The target was a DUF1273 domain-containing protein.

Target sequence: MRTTTVSFFGHRQMKAPLQTEQNLEKIISHLLQENDFIEFLVGRNGEFDQIVSSTIRKCKRQIRNDNSVLIWVMPYSTAEYRNNKRSFLSYYDEIEICEQAAAAHYKAAFQIRNRAMVDRSDLVILYIDHSYGGAYQTFQYVKKIGKKHINIAESDDSFSQLYHFPSYTIP

Starting minibinder sequence: MVRFEIRVKNASGGPLNEEIRRAIEEILRRELRRYGPENLEEFEEVLEALAKELPNLRMYPKERNGVIIVYVFYLED

This is the structural model for those sequences.
Amino acid sequence: MRTTTVSFFGHRQMKAPLQTEQNLEKIISHLLQENDFIEFLVGRNGEFDQIVSSTIRKCKRQIRNDNSVLIWVMPYSTAEYRNNKRSFLSYYDEIEICEQAAAAHYKAAFQIRNRAMVDRSDLVILYIDHSYGGAYQTFQYVKKIGKKHINIAESDDSFSQLYHFPSYTIP
Amino acid sequence: MVRFEIRVKNASGGPLNEEIRRAIEEILRRELRRYGPENLEEFEEVLEALAKELPNLRMYPKERNGVIIVYVFYLED
Repeated sequence: MRTTTVSFFGHRQMKAPLQTEQNLEKIISHLLQENDFIEFLVGRNGEFDQIVSSTIRKCKRQIRNDNSVLIWVMPYSTAEYRNNKRSFLSYYDEIEICEQAAAAHYKAAFQIRNRAMVDRSDLVILYIDHSYGGAYQTFQYVKKIGKKHINIAESDDSFSQLYHFPSYTIP
Repeated sequence: MVRFEIRVKNASGGPLNEEIRRAIEEILRRELRRYGPENLEEFEEVLEALAKELPNLRMYPKERNGVIIVYVFYLED
């Protein structure tokens, strides 16, 4: 059984959202076709997160809807989540609260959540085109720990980089 | 017996009939308790064997925080 966990990080505002969606669609479609089971870990903190989530949902409907889960990982619970849980679960397959982030000081919670997502991932897909912000800090962590990753802001050839990663999961 | 949770999804993308969801959960819970898998690898072995008898189900175990989550995708005929 080939299982893969993939997390996504990018900027809150996107310069090229249509091109980003098109690139993500190719990558996500490939992942769905080449793996037995996939966990997609996403946030809900800006335009990249929205593009990723909507693209995953589109690809699941178009390619396969029987081998993946879209998981929203929160740094802590909110009144909005608690009051609308059923609505959010109609959009996401699963919703998780990162307990380590929820126990931390609020200023650190999002970075702790991001690092937990990276730690549990086999592959990290990023859109990083500048050297500041929370997504950039996460990119620095990914490089520091040597995690497999693709920064799709760096080239139109991002899809070809995916072909060089094995599809199987190493626990 | 290690703790596990069963989470059933409809692979067709529509809402899952609650009676069908409960029936799937009851069958899987009974079979998993009968075989008694104790870790992720044993869950994978048992679920692979069960899938041969339940061709409308695709099942994938994942370990999270000491609990095995069994993702189940129901394939309508």

All structures and changes in binding described here were predicted by computer, and none was measured in the lab.

The first mutant, Tyr60Trp with Leu75Pro, was predicted to reduce affinity compared with the starting design, which remained the incumbent. On the binder's second strand, Trp60 kept the tyrosine's contacts with target Met1, Phe37 and Asn67 and its hydrogen bond to the Asp66 backbone, and also reached Asp36. In the binder's loops, Pro75 lost the leucine's contact with target Asp66, and Ala11 no longer lay against that residue either. The thinner packing may have been the cost, but neither change was tested alone.

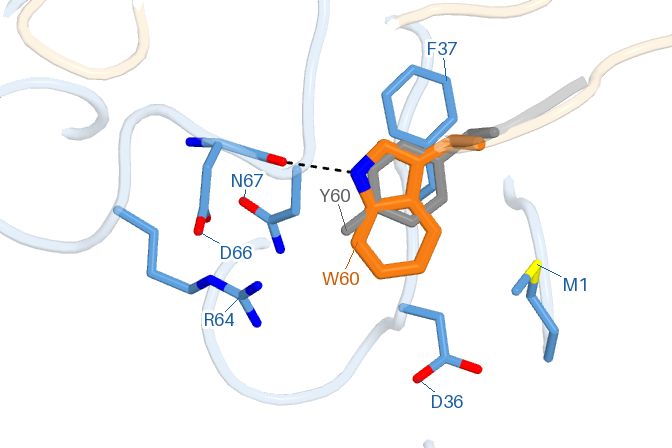
Tyr60Trp near target Met1, Asp36, Phe37 and Asp66, with the old side chain gray, the new one orange and target residues blue. Dashes in these pictures mark polar contacts in a single prediction; the discussion ignores those that don't recur across predictions.

Phe73Asn sent predicted binding sharply downward. From the binder's third strand, Phe73 had rested against target Phe37, Asp66 and Ser68; with asparagine there, the binder could not be placed reliably. A small polar amide was probably a poor substitute for a hydrophobic ring.

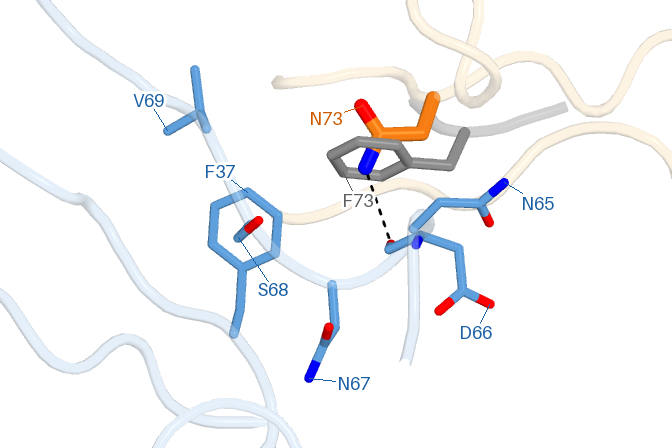
Phe73Asn beside target Phe37, Asp66 and Ser68.

The Pro15Leu mutant was modelled to bind about as well as the incumbent and was not kept. Neither proline nor leucine at this binder loop position made lasting contact with the target.

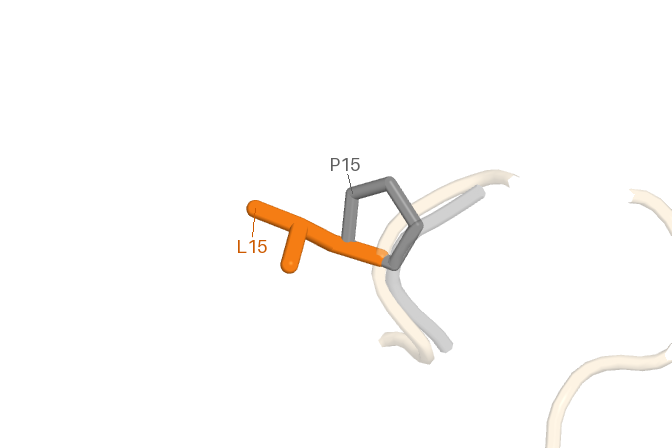
Pro15Leu, with no target residue near enough to be drawn.

For Ala11Glu with Phe73Tyr, computed binding deteriorated greatly. Binder Ala11 had touched target Asp66 and hydrogen-bonded through its backbone to Asn65, while binder Phe73 also met Asp66. The mutant yielded no trustworthy complex. A new carboxylate near Asp66 or a hydroxyl on the packed ring could each have been responsible.

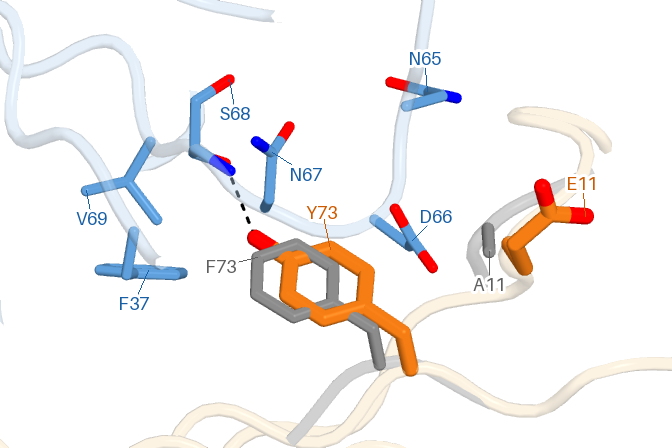
Ala11Glu and Phe73Tyr with target Phe37, Asn65, Asp66 and Ser68.

Tyr71Glu was predicted to leave affinity roughly where it was, and the incumbent stayed. This third-strand tyrosine had contacted target Phe37, Val69 and Glu94. Glutamate still touched Phe37 but brought a like charge near Glu94, and binder Lys9 lost its links to target Asp93 and Glu94. New contacts may have compensated: binder Ala11, Glu44 and Tyr60 gained interactions with target Asn65, Met1 and Arg64, respectively.

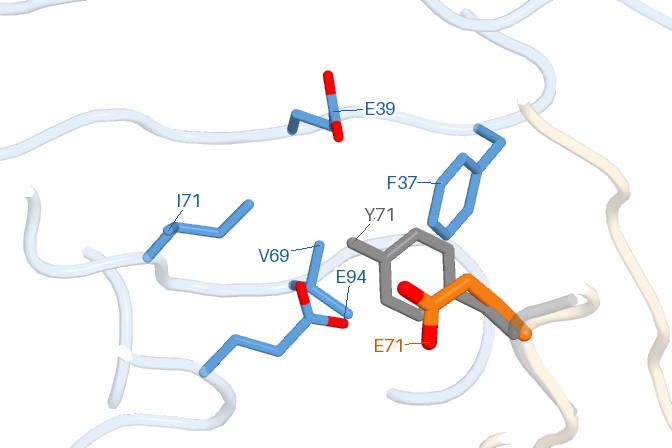
Tyr71Glu among target Phe37, Glu39, Val69 and Glu94.

With Leu75Phe, the direction of predicted binding was downward. Both side chains leaned on target Asp66 from the binder's terminal loop, and binder Glu44 gained a contact with target Met1. These contacts did not explain the decline.

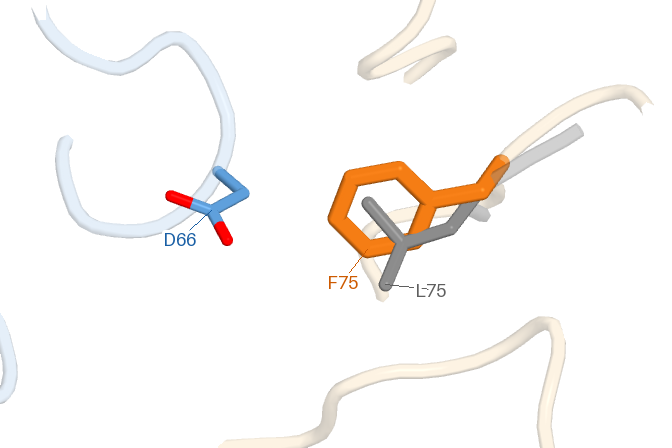
Leu75Phe next to target Asp66.

The Arg7Asn mutant was expected to bind far worse. Arg7, on the binder's first strand, had lain against target Glu94 and formed a salt bridge with it, whereas the shorter, neutral asparagine only grazed Asp93 and Glu94. Binder Lys9 also lost its salt bridge to Glu94, and binder Ala11 and Leu75 came away from target Asp66. A new hydrogen bond from binder Tyr71 to Glu94 apparently could not make up for these losses.

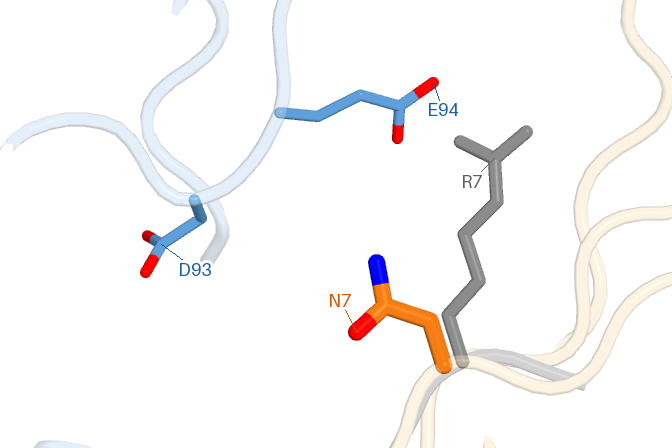
Arg7Asn with target Asp93 and Glu94.

For Asn10Lys, predicted binding improved, and this mutant became the incumbent. The first-strand asparagine had only brushed target Asn65, and lysine found no regular partner on the target, so the effect was probably indirect. Binder Ala11 now lay against target Asn65, binder Glu44 met target Met1, and binder Tyr60 hydrogen-bonded to target Arg64. Salt bridges from binder Lys9 to target Glu94 and from binder Arg64 to target Glu39 dropped out. The same gains had accompanied Tyr71Glu, so they were not a full explanation.

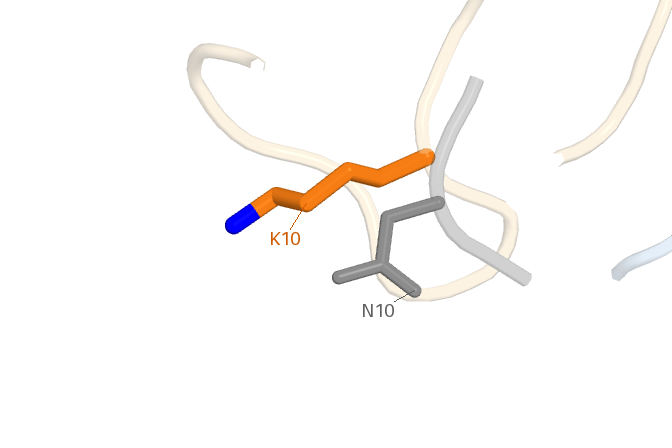
Asn10Lys, with no target residue within drawing distance.

Tyr71Lys, compared with the new incumbent, was predicted to reduce affinity severely. Here the tyrosine had touched target Phe37, Val69 and Glu94 and hydrogen-bonded to Glu39. Lysine retained Phe37 and formed salt bridges with both glutamates, while binder Lys62 gained a salt bridge to target Glu39 and a hydrogen bond to Thr5. Losing the ring could not by itself account for the result, since glutamate had been tolerated in the starting design, and the cause remained unclear.

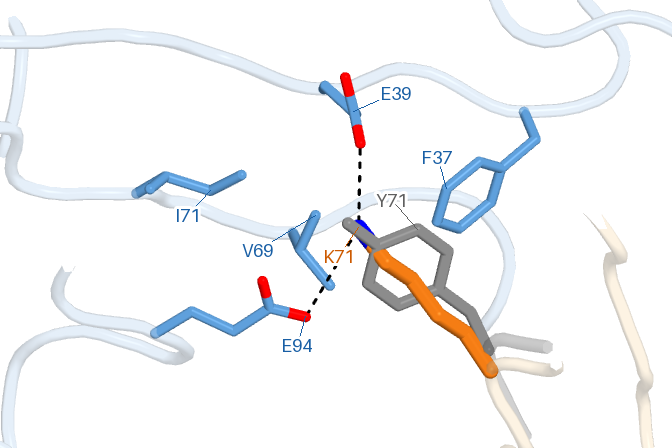
Tyr71Lys among target Phe37, Glu39, Val69 and Glu94.

Arg7Lys with Pro61Asp moved computed binding steeply downward. The incumbent's Arg7 had paired with target Glu94, and its second-strand Pro61 had touched target Met1, but the mutant had no dependable bound arrangement. Lysine's shorter reach or a charge beside the methionine might have been to blame; the two were not separated.

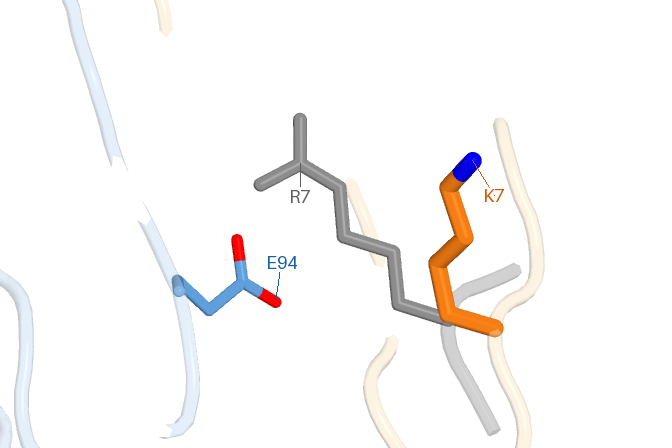
Arg7Lys near target Glu94, with the mutant laid onto the earlier design's pose.

Pro15Leu, now tried alongside Lys10, was modelled to bind better and was carried forward. Where proline had made no lasting contact, leucine settled against Arg86, Leu89 and Ser90 on a target helix, although binder Ala11 lost its contact with target Asp66. The added hydrophobic packing was the likely benefit. Because the same change had been neutral earlier, its value appeared to depend on Asn10Lys.

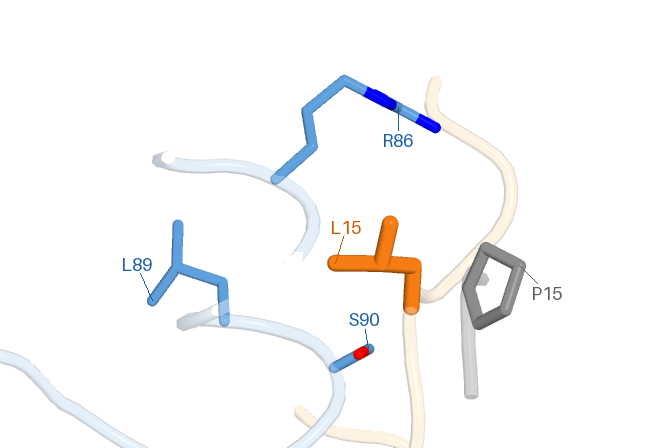
Pro15Leu beside target Arg86, Leu89 and Ser90.

For Lys9His with Phe73Leu, predicted binding improved, and both changes entered the incumbent. First-strand Lys9 had contacted target Asp93 and Glu94, with its salt bridge to Glu94 present again by this stage. Histidine kept both contacts and hydrogen-bonded to Glu94 and the Asp93 backbone. Leu73 touched only target Asp66, where phenylalanine had also covered Phe37, Asn67, Ser68 and Val69. Binder Tyr71 gained packing against target Glu39, while binder Ala11 and Tyr60 lost hydrogen bonds to target Asn65 and Arg64. The histidine's bonds may have outweighed the losses, but neither change could be credited alone.

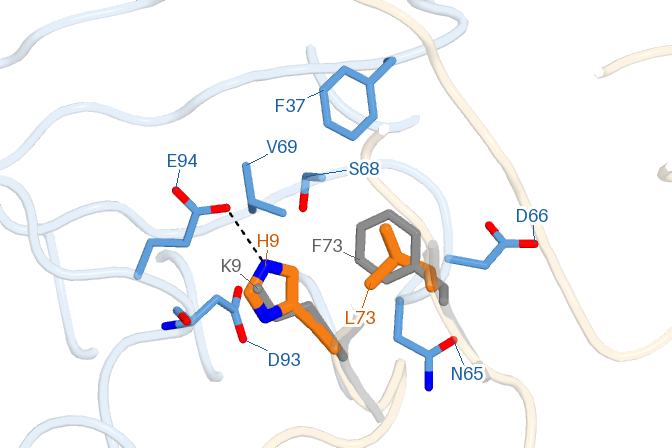
Lys9His and Phe73Leu with target Phe37, Asp66, Asp93 and Glu94.

His9Ser with Leu73Asp was predicted to weaken affinity greatly relative to the incumbent. No convincing docking emerged. Serine may have been too short to reproduce the histidine's bonds to target Asp93 and Glu94, and aspartate would have replaced a nonpolar contact with a like charge beside target Asp66.

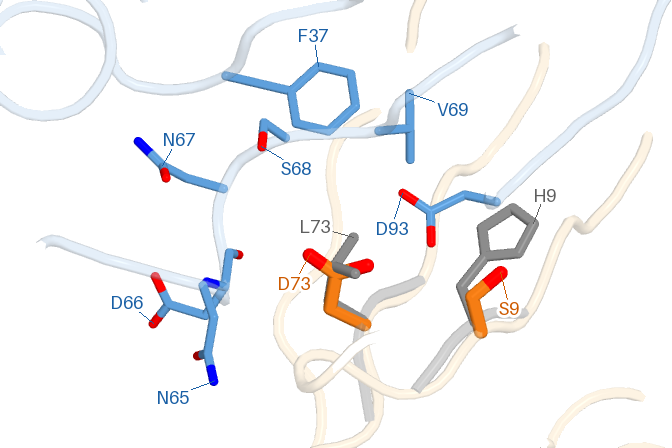
His9Ser and Leu73Asp laid onto the earlier design's pose, near target Phe37, Asp66 and Asp93.

His9Tyr with Leu73Phe produced no clear shift in computed binding and was not adopted. Tyr9 kept the contacts with target Asp93 and Glu94 and the hydrogen bond to Glu94, adding Val69 but losing the bond to the Asp93 backbone. Phe73 regained target Phe37 and Ser68. Binder Ala11 and Tyr60 recovered their lost hydrogen bonds, and binder Arg7 switched its salt bridge from target Glu94 to Glu96. These exchanges seemed to balance out.

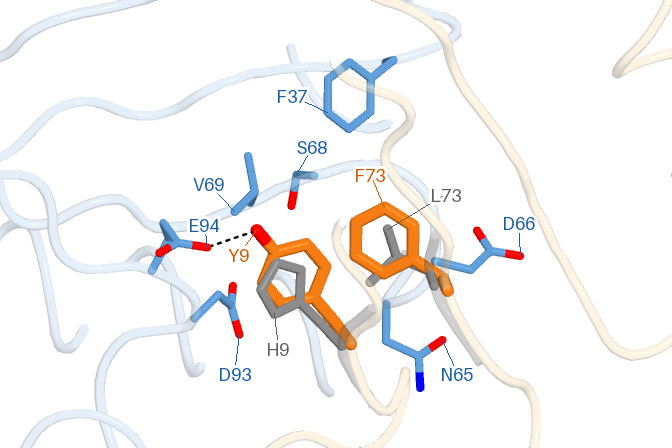
His9Tyr and Leu73Phe with target Phe37, Asp66, Val69, Asp93 and Glu94.

The mutant combining Leu15Tyr and Arg58Gly was expected to bind much worse. Tyr15 reached only Arg86 on the target helix, giving up Leu89 and Ser90. On the binder's second strand, glycine removed the packing and salt bridge that Arg58 had made with target Asp66, and may have loosened the strand. Binder Lys62 and Leu73 picked up target Thr3 and Phe37, apparently too little to compensate. Either change could have driven the decline.

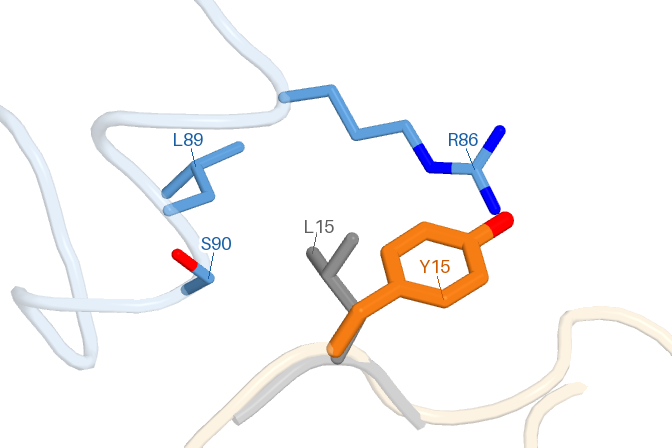
Leu15Tyr beside target Arg86, Leu89 and Ser90.

The best design overall carried Lys9His, Asn10Lys, Pro15Leu and Phe73Leu. It was predicted to bind far better than the start, with a confidently modelled interface.

Final sequence: MVRFEIRVHKASGGLLNEEIRRAIEEILRRELRRYGPENLEEFEEVLEALAKELPNLRMYPKERNGVIIVYVLYLED

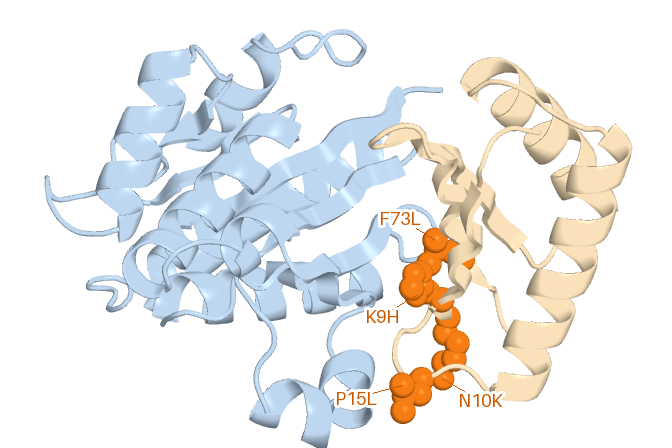
The whole final complex, with the target pale blue, the binder pale orange and the side chains that differ from the start as orange spheres.

The predictions favored a binder that met the target's acidic residues with arginines and hydrogen bonds. This meant arginine at binder position 7 for target Glu94, and probably at 58 for target Asp66, though 58 was never changed alone. At binder position 9, a hydrogen-bonding ring suited target Asp93 and Glu94, whether histidine paired with Leu73 or tyrosine paired with Phe73.

For packing, they favored leucine or phenylalanine at binder position 73, leucine over phenylalanine at 75, and leucine at 15, which reached the helix around target Leu89 once binder Lys10 was present. Binder Tyr60 and Tyr71 stayed against target Phe37, and binder Pro61 against target Met1.

The predictions disfavored asparagine at binder positions 7 and 73, and lysine at 71 despite its extra salt bridges. Less certainly, because the changes came in pairs, they also argued against placing acidic side chains near target Asp66 or stripping away the contacts around it.